Scientist: How does a nanobody grip a site where hydrophobic side chains lie among charges of both signs? The target is a PRELI/MSF1 domain-containing protein from Heteroderinae.

Target sequence: MRFQLPEHIFEYSLADVVSVFYNRYPNSFAKHNISEDVLWREVTDDRIVTKKLIVKKGSGFINKLPKWISGQTNIQFMPTLEESIFCRRTHKLVSYTRNIAGKHLVNMSERCTYRELPSAHTAVERQLEVVANCRFHSLVDKVLMLAFRKTMVNTVRGYNEKLVERFGPPLKTATDNRWKSSEQVRMEKNTA

Starting nanobody: QVQLVESGGGLVQPGGSLRLSCAASGSFFSLSVMGWYRQAPGKQRELVAHINSRGRTKYADSVKGRFTISRDNAKNTVYLQMNSLKPEDTAVYYCNEELGGDLRSGELSTSGIQSWGQGTQVTVSS

A model of the two together, with the target as the first chain:
């Protein structure tokens, strides 16, 4: 079953967003992430191809299922495989994220596409695919979709935390920026 | 592949100035934190200064007020202006490019995409 999640707009350029992509962790909204390991990376003139192993503490999505569906588990760590491609010619970043553990219950994969927008903004388009391999697969699909939506809110918040840390708050439109006093700019930095 | 070529090192008297340059090729320069690191004989490599893609900077305490890092994204080049040089500034200076770098850490990362230059010798002595 495939879901198109709500699109998110970052008020940062694609260059800013892509630079953060490679070092998104740790952050305040991804406290369960224990490790992030680059398994393989290739950098050519046109593109960056990366394969990452991200390990989270706990049972991840298995904890969102009723126990009579998931059964007893002793999973203390949840590995996820992320593959990504940035191409400077197309100005797009695409990532594929999938579970490695718990495949007897469900196969989950996410495709994210980051694209440049006018005004130095970045759109993230997200698709989730859920294939339940257990009884009551329709219920499992719905439960995981709702849990995944909540996780995506935290993912966006963690991403924005990194963007602000690295680049400061988003720049205002040209109509706001051209006449600001030094005092007004200082106050806006303090409130961001 | 990414290549970083440093230049501008040399011998200078105390109180003198040097400007280091690092030209990048085959890199994603505009996405990267650029940095200067140095290593004196028998010591660990340490951060001198780094600069993000938007031009925000961070300096080691030992060089604040004396050294200035800058970048020219059109030329894929990063600079280190070193003023009021002291004998303790004597080291090999290395250019670093880090994709996904973060100015707040200030230290070498093992998790990012890092590229290093060959280094340029700076010697400050009478």
């Amino acid at each position: 079953m495939r879901f198109q999640l709500p699109e998110h707009i970052f008020e940062y350029s694609l260059a800013d967003v892509v630079s953060v992509f490679y070092n998104r962790y740790p952050n305040s909204f991804a406290k369960h992430n224990i490790s992030e390991d680059v398994l393989w990376r290739e950098v050519t003139d046109d593109r960056i191809v990366t394969k990452k192993l991200i390990v989270k503490k706990g049972s991840g999505f298995i904890n969102k299922l009723p126990k009579w569906i998931s059964g007893q588990t002793n999973i203390q760590f949840m590995p996820t495989l992320e593959e990504s491609i940035f191409c400077r010619r197309t100005h797009k970043l695409v990532s594929y994220t999938r579970n490695i553990a718990g495949k007897h219950l469900v196969n989950m994969s996410e495709r994210c596409t980051y694209r440049e927008l006018p005004s130095a903004h970045t759109a993230v388009e997200r698709q989730l695919e859920v294939v339940a391999n257990c009884r009551f697969h329709s219920l499992v699909d719905k439960v995981l979709m709702l849990a995944f939506r909540k996780t995506m809110v935290n993912t966006v918040r963690g991403y924005n935390e990194k963007l602000v840390e690295r680049f400061g708050p988003p720049l205002k439109t040209a109509t706001d920026n051209r006449w600001k006093s030094s005092e007004q700019v200082r106050m806006e930095k303090n409130t961001a | 592949q990414v290549q970083l070529v440093e230049s501008g090192g040399g011998l200078v008297q105390p109180g003198g100035s040097l400007r280091l340059s690092c030209a990048a090729s085959g890199s994603f320069f505009s996405l990267s934190v650029m940095g200067w690191y140095r290593q004196a004989p028998g010591k660990q490599r340490e951060l001198v200064a780094h600069i993000n893609s938007r031009g925000r900077t961070k300096y080691a305490d030992s060089v604040k007020g004396r050294f200035t890092i800058s970048r020219d994204n059109a030329k894929n080049t990063v600079y280190l202006q070193m003023n009021s040089l002291k004998p303790e500034d004597t080291a090999v200076y290395y250019c670093n490019e880090e994709l996904g770098g973060d100015l707040r850490s200030g230290e070498l990362s093992t998790s990012g995409i890092q590229s290093w230059g060959q280094g340029t010798q700076v010697t400050v002595s009478s």

Colleague: Every structure and binding outcome here is a computer prediction, with nothing measured. Numbering is sequential along each chain, with no antibody scheme. Edited residues are always the binder's, and the partners they touch are the target's.

Scientist: In CDR2, N52 hydrogen-bonds to the backbone of target R166. Would N52L disrupt binding?

Colleague: Yes, predicted binding is severely disrupted, and no reliable pose emerges. Leucine is similar in size but cannot make that hydrogen bond, which probably explains the loss.

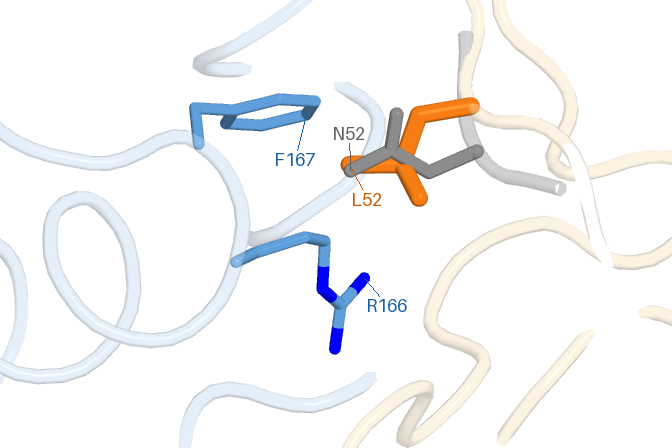
N52L beside target R166 and F167, with the old side chain gray, the new one orange and target residues blue. Dashes in these pictures mark polar contacts in a single prediction; the description keeps to bonds found in a majority of the models.

Scientist: R54 forms a salt bridge with target D16 and rests against F167. Is binding better after R54V, or not?

Colleague: It's predicted to be far worse, with no dependable placement. A short, neutral valine presumably cannot replace the charge pairing.

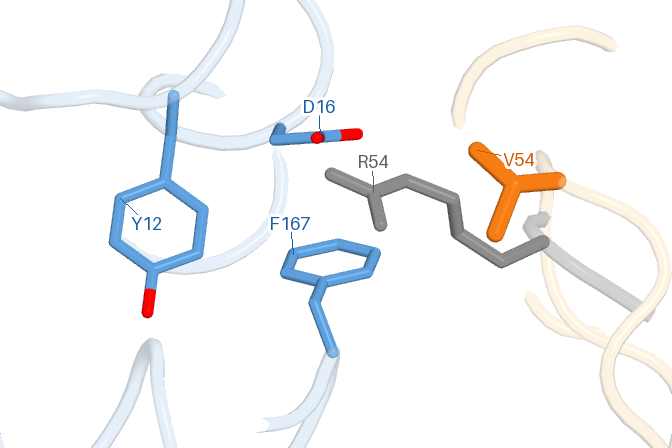
R54V with target Y12, D16 and F167.

Scientist: In CDR1, the backbone of S27 hydrogen-bonds to target R88. Briefly: S27D and binding?

Colleague: Impairs it, in the prediction. Aspartate lies against D45 and R88 without that bond. Binder I113 gains contact with Y22 and I48, while F28 loses V43. A negative charge beside D45 may be unfavorable.

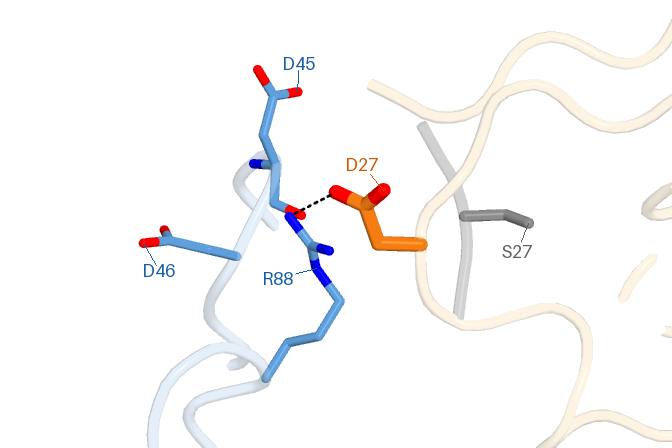
S27D near target D45, D46 and R88, with the old binder laid onto the new pose.

Scientist: In CDR3, the backbone of G100 hydrogen-bonds to target N23 and R166. With G100Y, would the complex be more or less stable?

Colleague: Much less stable, as modelled, and the pose is uncertain. The loop may need glycine's flexibility or lack room for a ring.

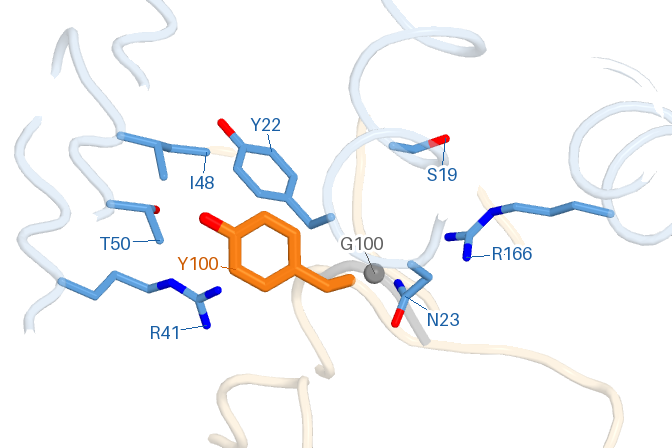
G100Y among target S19, Y22, N23, R41 and R166.

Scientist: R56 hydrogen-bonds to the backbone of target E165 and R166. Would you expect R56E to loosen the hold?

Colleague: Yes, the predicted hold loosens greatly, leaving no trustworthy pose. Glutamate cannot donate hydrogen bonds to backbone carbonyls and may also repel E165.

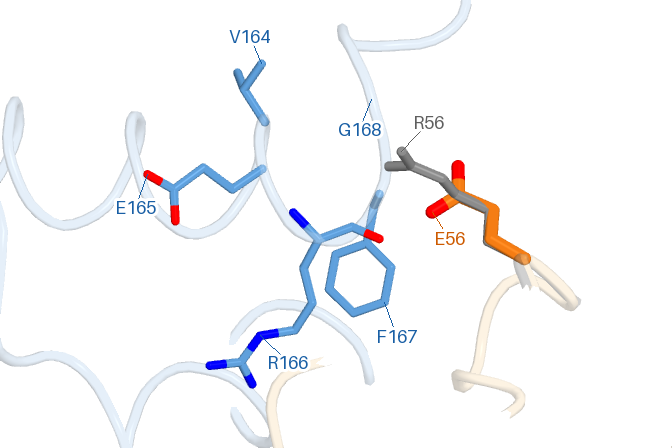
R56E laid onto the earlier pose, beside target E165, R166 and F167.

Scientist: S53 only grazes target F167. Is binding preserved, improved, or reduced following S53R?

Colleague: Improved, by prediction. Arginine lies against A15 and F167 and forms a salt bridge with D16, so its reach and charge both seem useful. Binder G112 also gains a backbone hydrogen bond to R41, and I113 meets I48. The starting sequence with S53R becomes the working design.

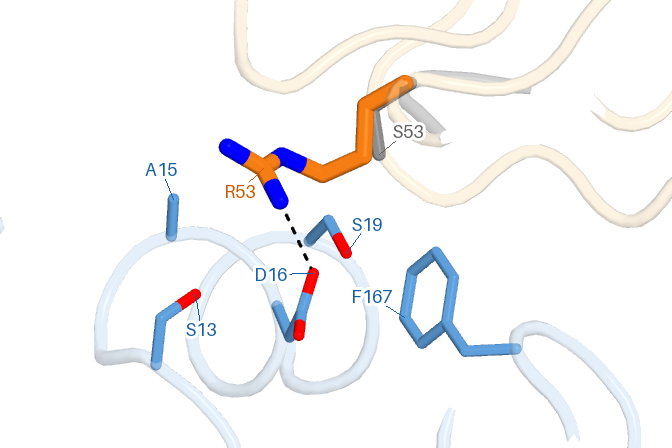
S53R with target A15, D16 and F167.

Scientist: S111 touches and hydrogen-bonds to target E36, while its backbone bonds to R41. Would S111R disrupt binding?

Colleague: No, predicted binding looks undisturbed. Arginine keeps the R41 bond, lies against E36, bonds to its backbone and adds a salt bridge to it. The cost of ordering and desolvating a long side chain may cancel the gain. The edit isn't kept.

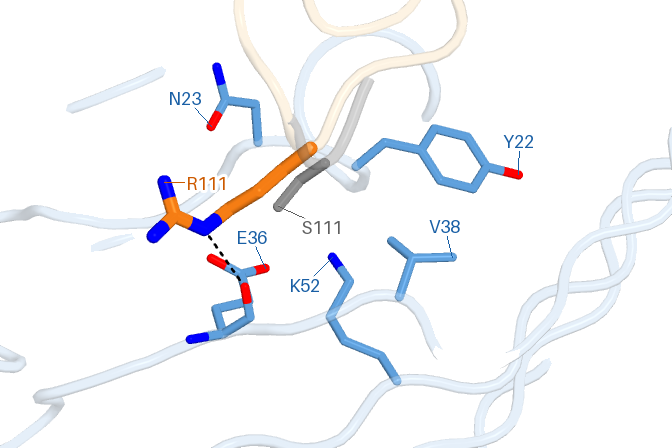
S111R near target Y22, N23 and E36.

Scientist: R54 still pairs with target D16 and leans on F167. Is binding better after R54A, or not?

Colleague: It's computed to be worse. Alanine keeps the F167 contact but loses the salt bridge, the likely cause. Binder G112 loses its R41 bond, and L99 replaces I113 against I48. Binder R53, absent from the valine trial, may cushion the loss.

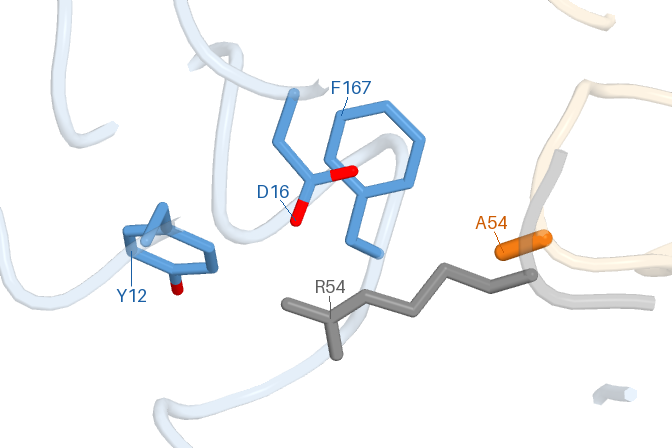
R54A with target Y12, D16 and F167.

Scientist: R53 touches target A15 and F167 and pairs with D16. Briefly: R53Y and binding?

Colleague: Impairs it badly in the model, which finds no convincing pose. Tyrosine lacks the charge, and its rigid ring may fit poorly where small serine and flexible arginine were accommodated.

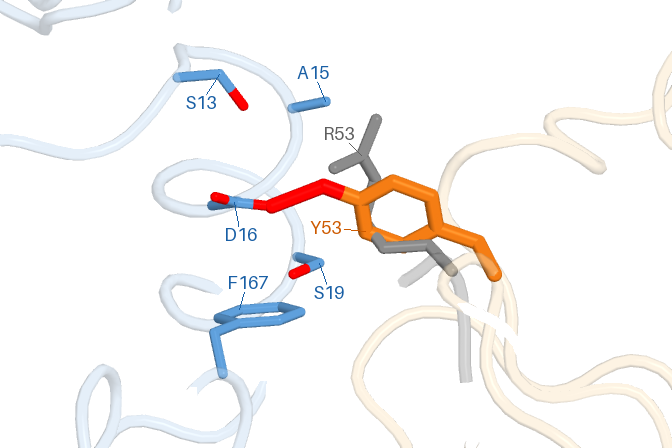
R53Y with target A15, D16 and F167.

Scientist: The backbones of G100 and G112 bond to target N23 and R41 respectively, and S109 skims N23. Would G100D+S109R+G112N make the complex more or less stable?

Colleague: Far less stable, as predicted. D100 keeps the N23 bond, touches Y22 and forms a salt bridge with R41. R109 still skims N23, and N112 has no lasting contact. Binder S111 also loses its R41 bond, and L99 replaces I113 against I48. Replacing glycines may distort the loop, but no single edit can be blamed.

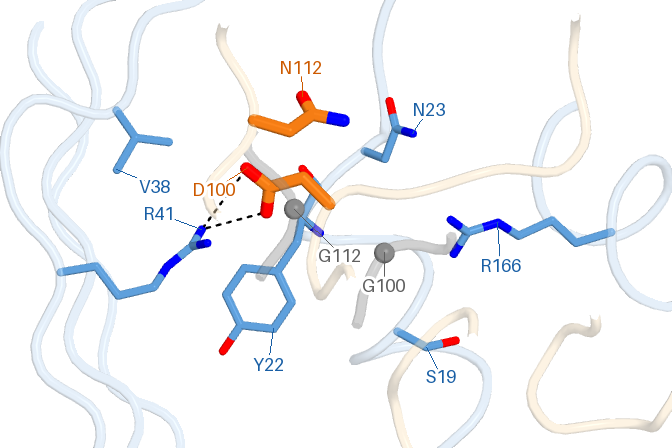
G100D+G112N with target Y22, N23 and R41.

Scientist: G26 just brushes target D45. Would you expect G26R to loosen the hold?

Colleague: No, the computed hold is about unchanged. Arginine also only brushes D45, suggesting that a nearby opposite charge is not enough. The working design still carries only S53R.

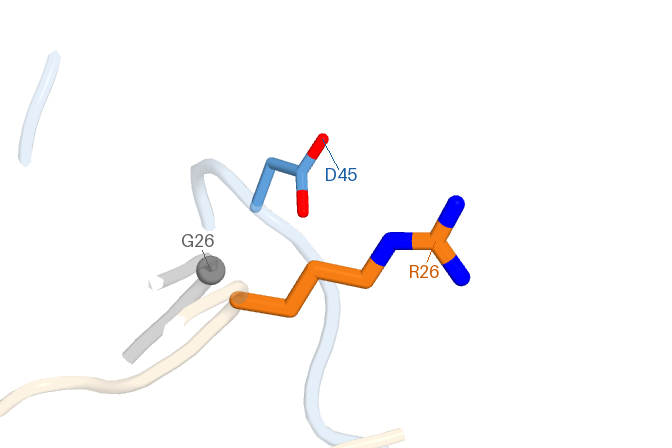
G26R beside target D45.

Scientist: F28 nestles among target V43, R47, I48, F86 and R88, and L31 touches A15 and F86. R56 now only skirts V164 through G168. Is binding preserved, improved, or reduced following F28L+L31I+R56Y?

Colleague: Reduced, in the prediction. L28 retains only I48 and R88, and I31 only A15. Y56 meets F167, and binder R54 bonds to that residue's backbone. Thinner CDR1 packing is a plausible cause, though the edits aren't separated.

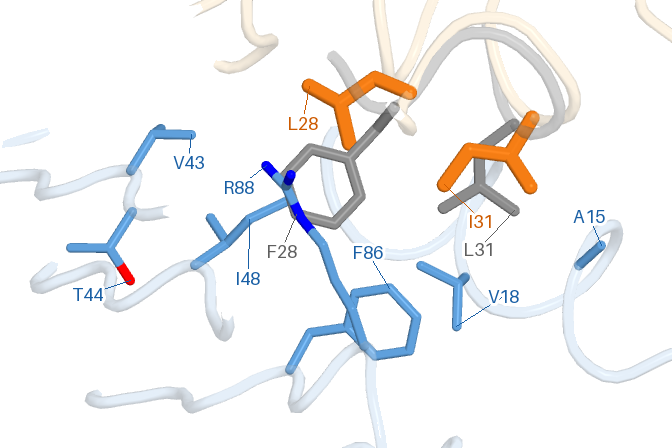
F28L+L31I among target A15, V43, I48, F86 and R88.

Scientist: G101 makes only glancing contact with target R166 in the working design. Would G101D disrupt binding?

Colleague: Yes, modelled binding is severely disrupted. The backbone of D101 bonds to R166, but binder R104 loses its salt bridge with E165. The new acid may disturb the loop, although the contacts hardly explain so large a drop.

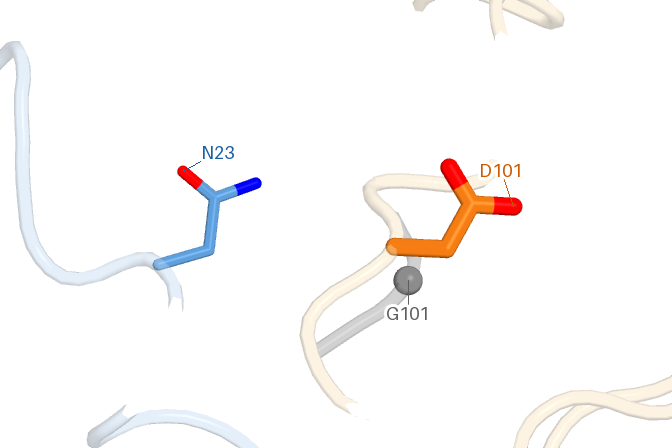
G101D beside target N23.

Scientist: L31 sits against target A15 and F86. Is binding better after L31V, or not?

Colleague: It's predicted to be worse. Valine touches A15 and V18 but loses F86, as isoleucine did. Leucine branches farther from the backbone, which may let it reach that ring.

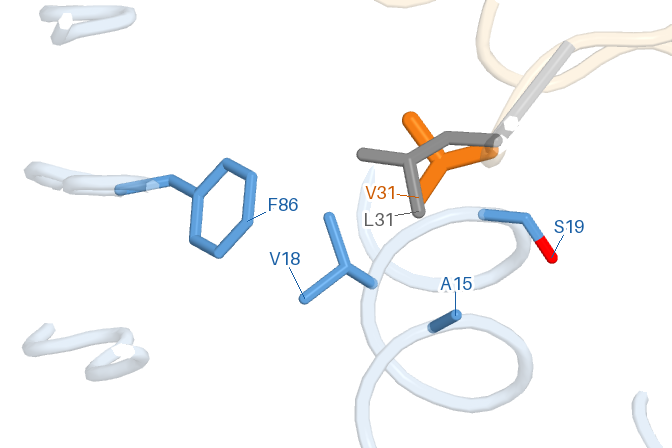
L31V with target A15, V18 and F86.

Scientist: N52 bonds to the backbone of target R166 and now also touches F167. Briefly: N52F and binding?

Colleague: Impairs it sharply, as computed. The ring rests on R166 without the hydrogen bond, and binder D102 no longer sits near the like charge of E165. As with leucine, hydrophobic bulk seems a poor substitute for the amide.

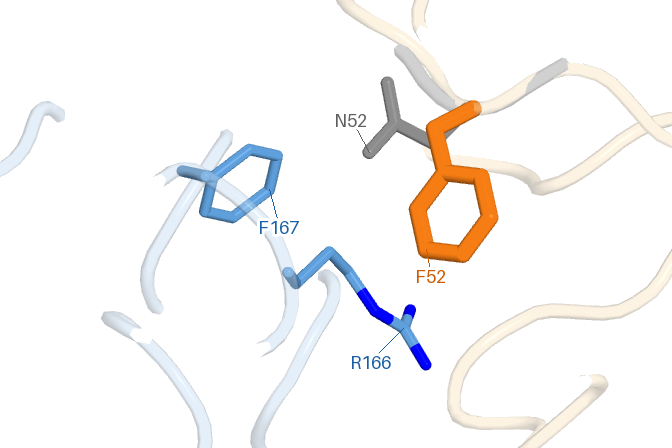
N52F beside target R166 and F167.

Scientist: F28 contacts target V43, R47, I48, F86 and R88. If F28Y went in, would the complex be more or less stable?

Colleague: More stable, the model predicts. The ring stays against V43, I48, F86 and R88, and tyrosine adds hydrogen bonds to the backbone of T44 and R47. Its hydroxyl apparently satisfies polar groups bordering the hydrophobic patch. F28Y joins the working design.

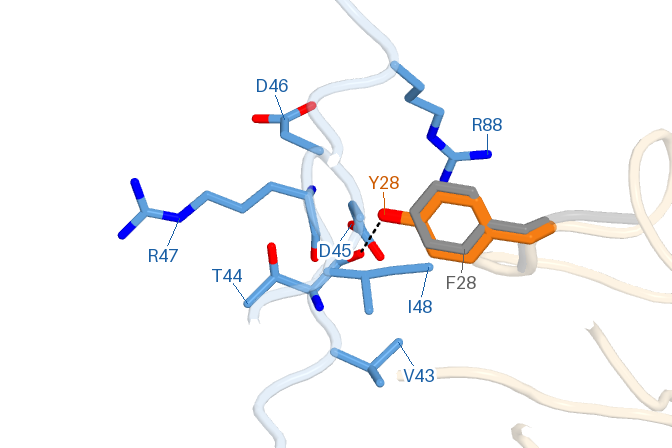
F28Y among target V43, T44, R47, I48 and R88.

Scientist: The backbone of S27 bonds to target R88. R54 pairs with D16 and touches F167 and L171. S111 touches E36 and hydrogen-bonds with Y22, N23 and R41. Would you expect S27Q+R54K+S111T to loosen the hold?

Colleague: No, the predicted hold tightens. Q27 lies against D45 and R88 and bonds to R88, without aspartate's charge. K54 keeps D16 and F167, while T111 keeps Y22, E36 and R41. Binder D102 gains a salt bridge with R166, S109 meets N23, I113 meets V43, and R104 escapes the like charge of K162. The benefit may be spread out, and no edit can be credited alone. All three enter the working design.

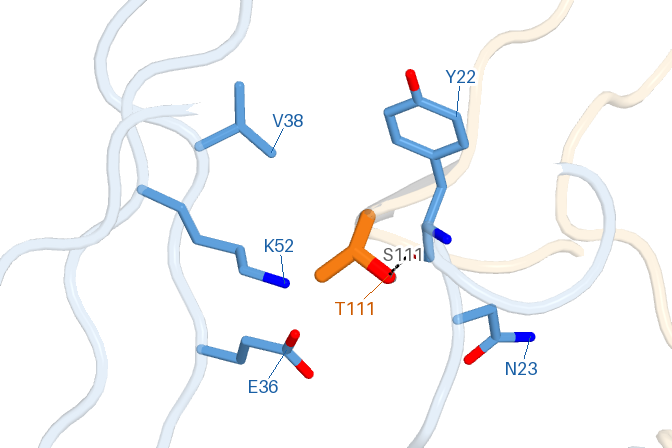
S111T near target Y22, N23 and E36.

Scientist: R53 still lies against target A15 and F167 and pairs with D16. Is binding preserved, improved, or reduced following R53G?

Colleague: Greatly reduced, by prediction. Glycine makes no lasting contact. Binder R56 settles against F167 but loses its bond to R166, and D102 loses its salt bridge. Arginine at 53 may therefore steady contacts beyond its own.

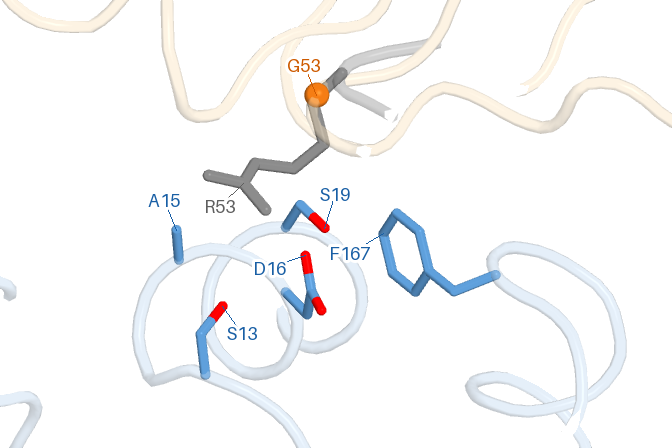
R53G with target A15, D16 and F167.

Scientist: Which design comes out best overall?

Colleague: The one carrying S27Q+F28Y+S53R+R54K+S111T. It is predicted to bind far better than the start, with a confidently modelled interface.

Final sequence: QVQLVESGGGLVQPGGSLRLSCAASGQYFSLSVMGWYRQAPGKQRELVAHINRKGRTKYADSVKGRFTISRDNAKNTVYLQMNSLKPEDTAVYYCNEELGGDLRSGELSTTGIQSWGQGTQVTVSS

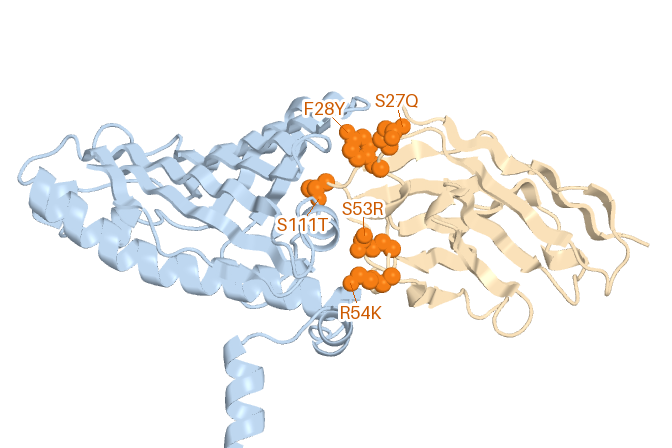
The whole final complex, with the target pale blue, the binder pale orange and side chains that differ from the start as orange spheres.

Scientist: So what does this target want from a binder?

Colleague: In CDR1, the predictions favor tyrosine at 28, covering target V43, I48 and F86 while bonding to nearby backbone, and leucine at 31 to reach F86. In CDR2, they favor asparagine at 52 and arginine at 56 for the backbone of target R166, with long positive side chains facing D16 and F167: arginine at 53, and lysine or arginine at 54. In CDR3, they favor glycine at 100 and 101, and possibly 112. Glutamine at 27 and threonine at 111 are supported only in combination.

They disfavor acids at binder positions 27, 56 and 101, hydrophobic replacements at 52 through 54, glycine at 53, valine at 31 and a ring at 100. Even a new salt bridge, as at 111, need not improve predicted binding.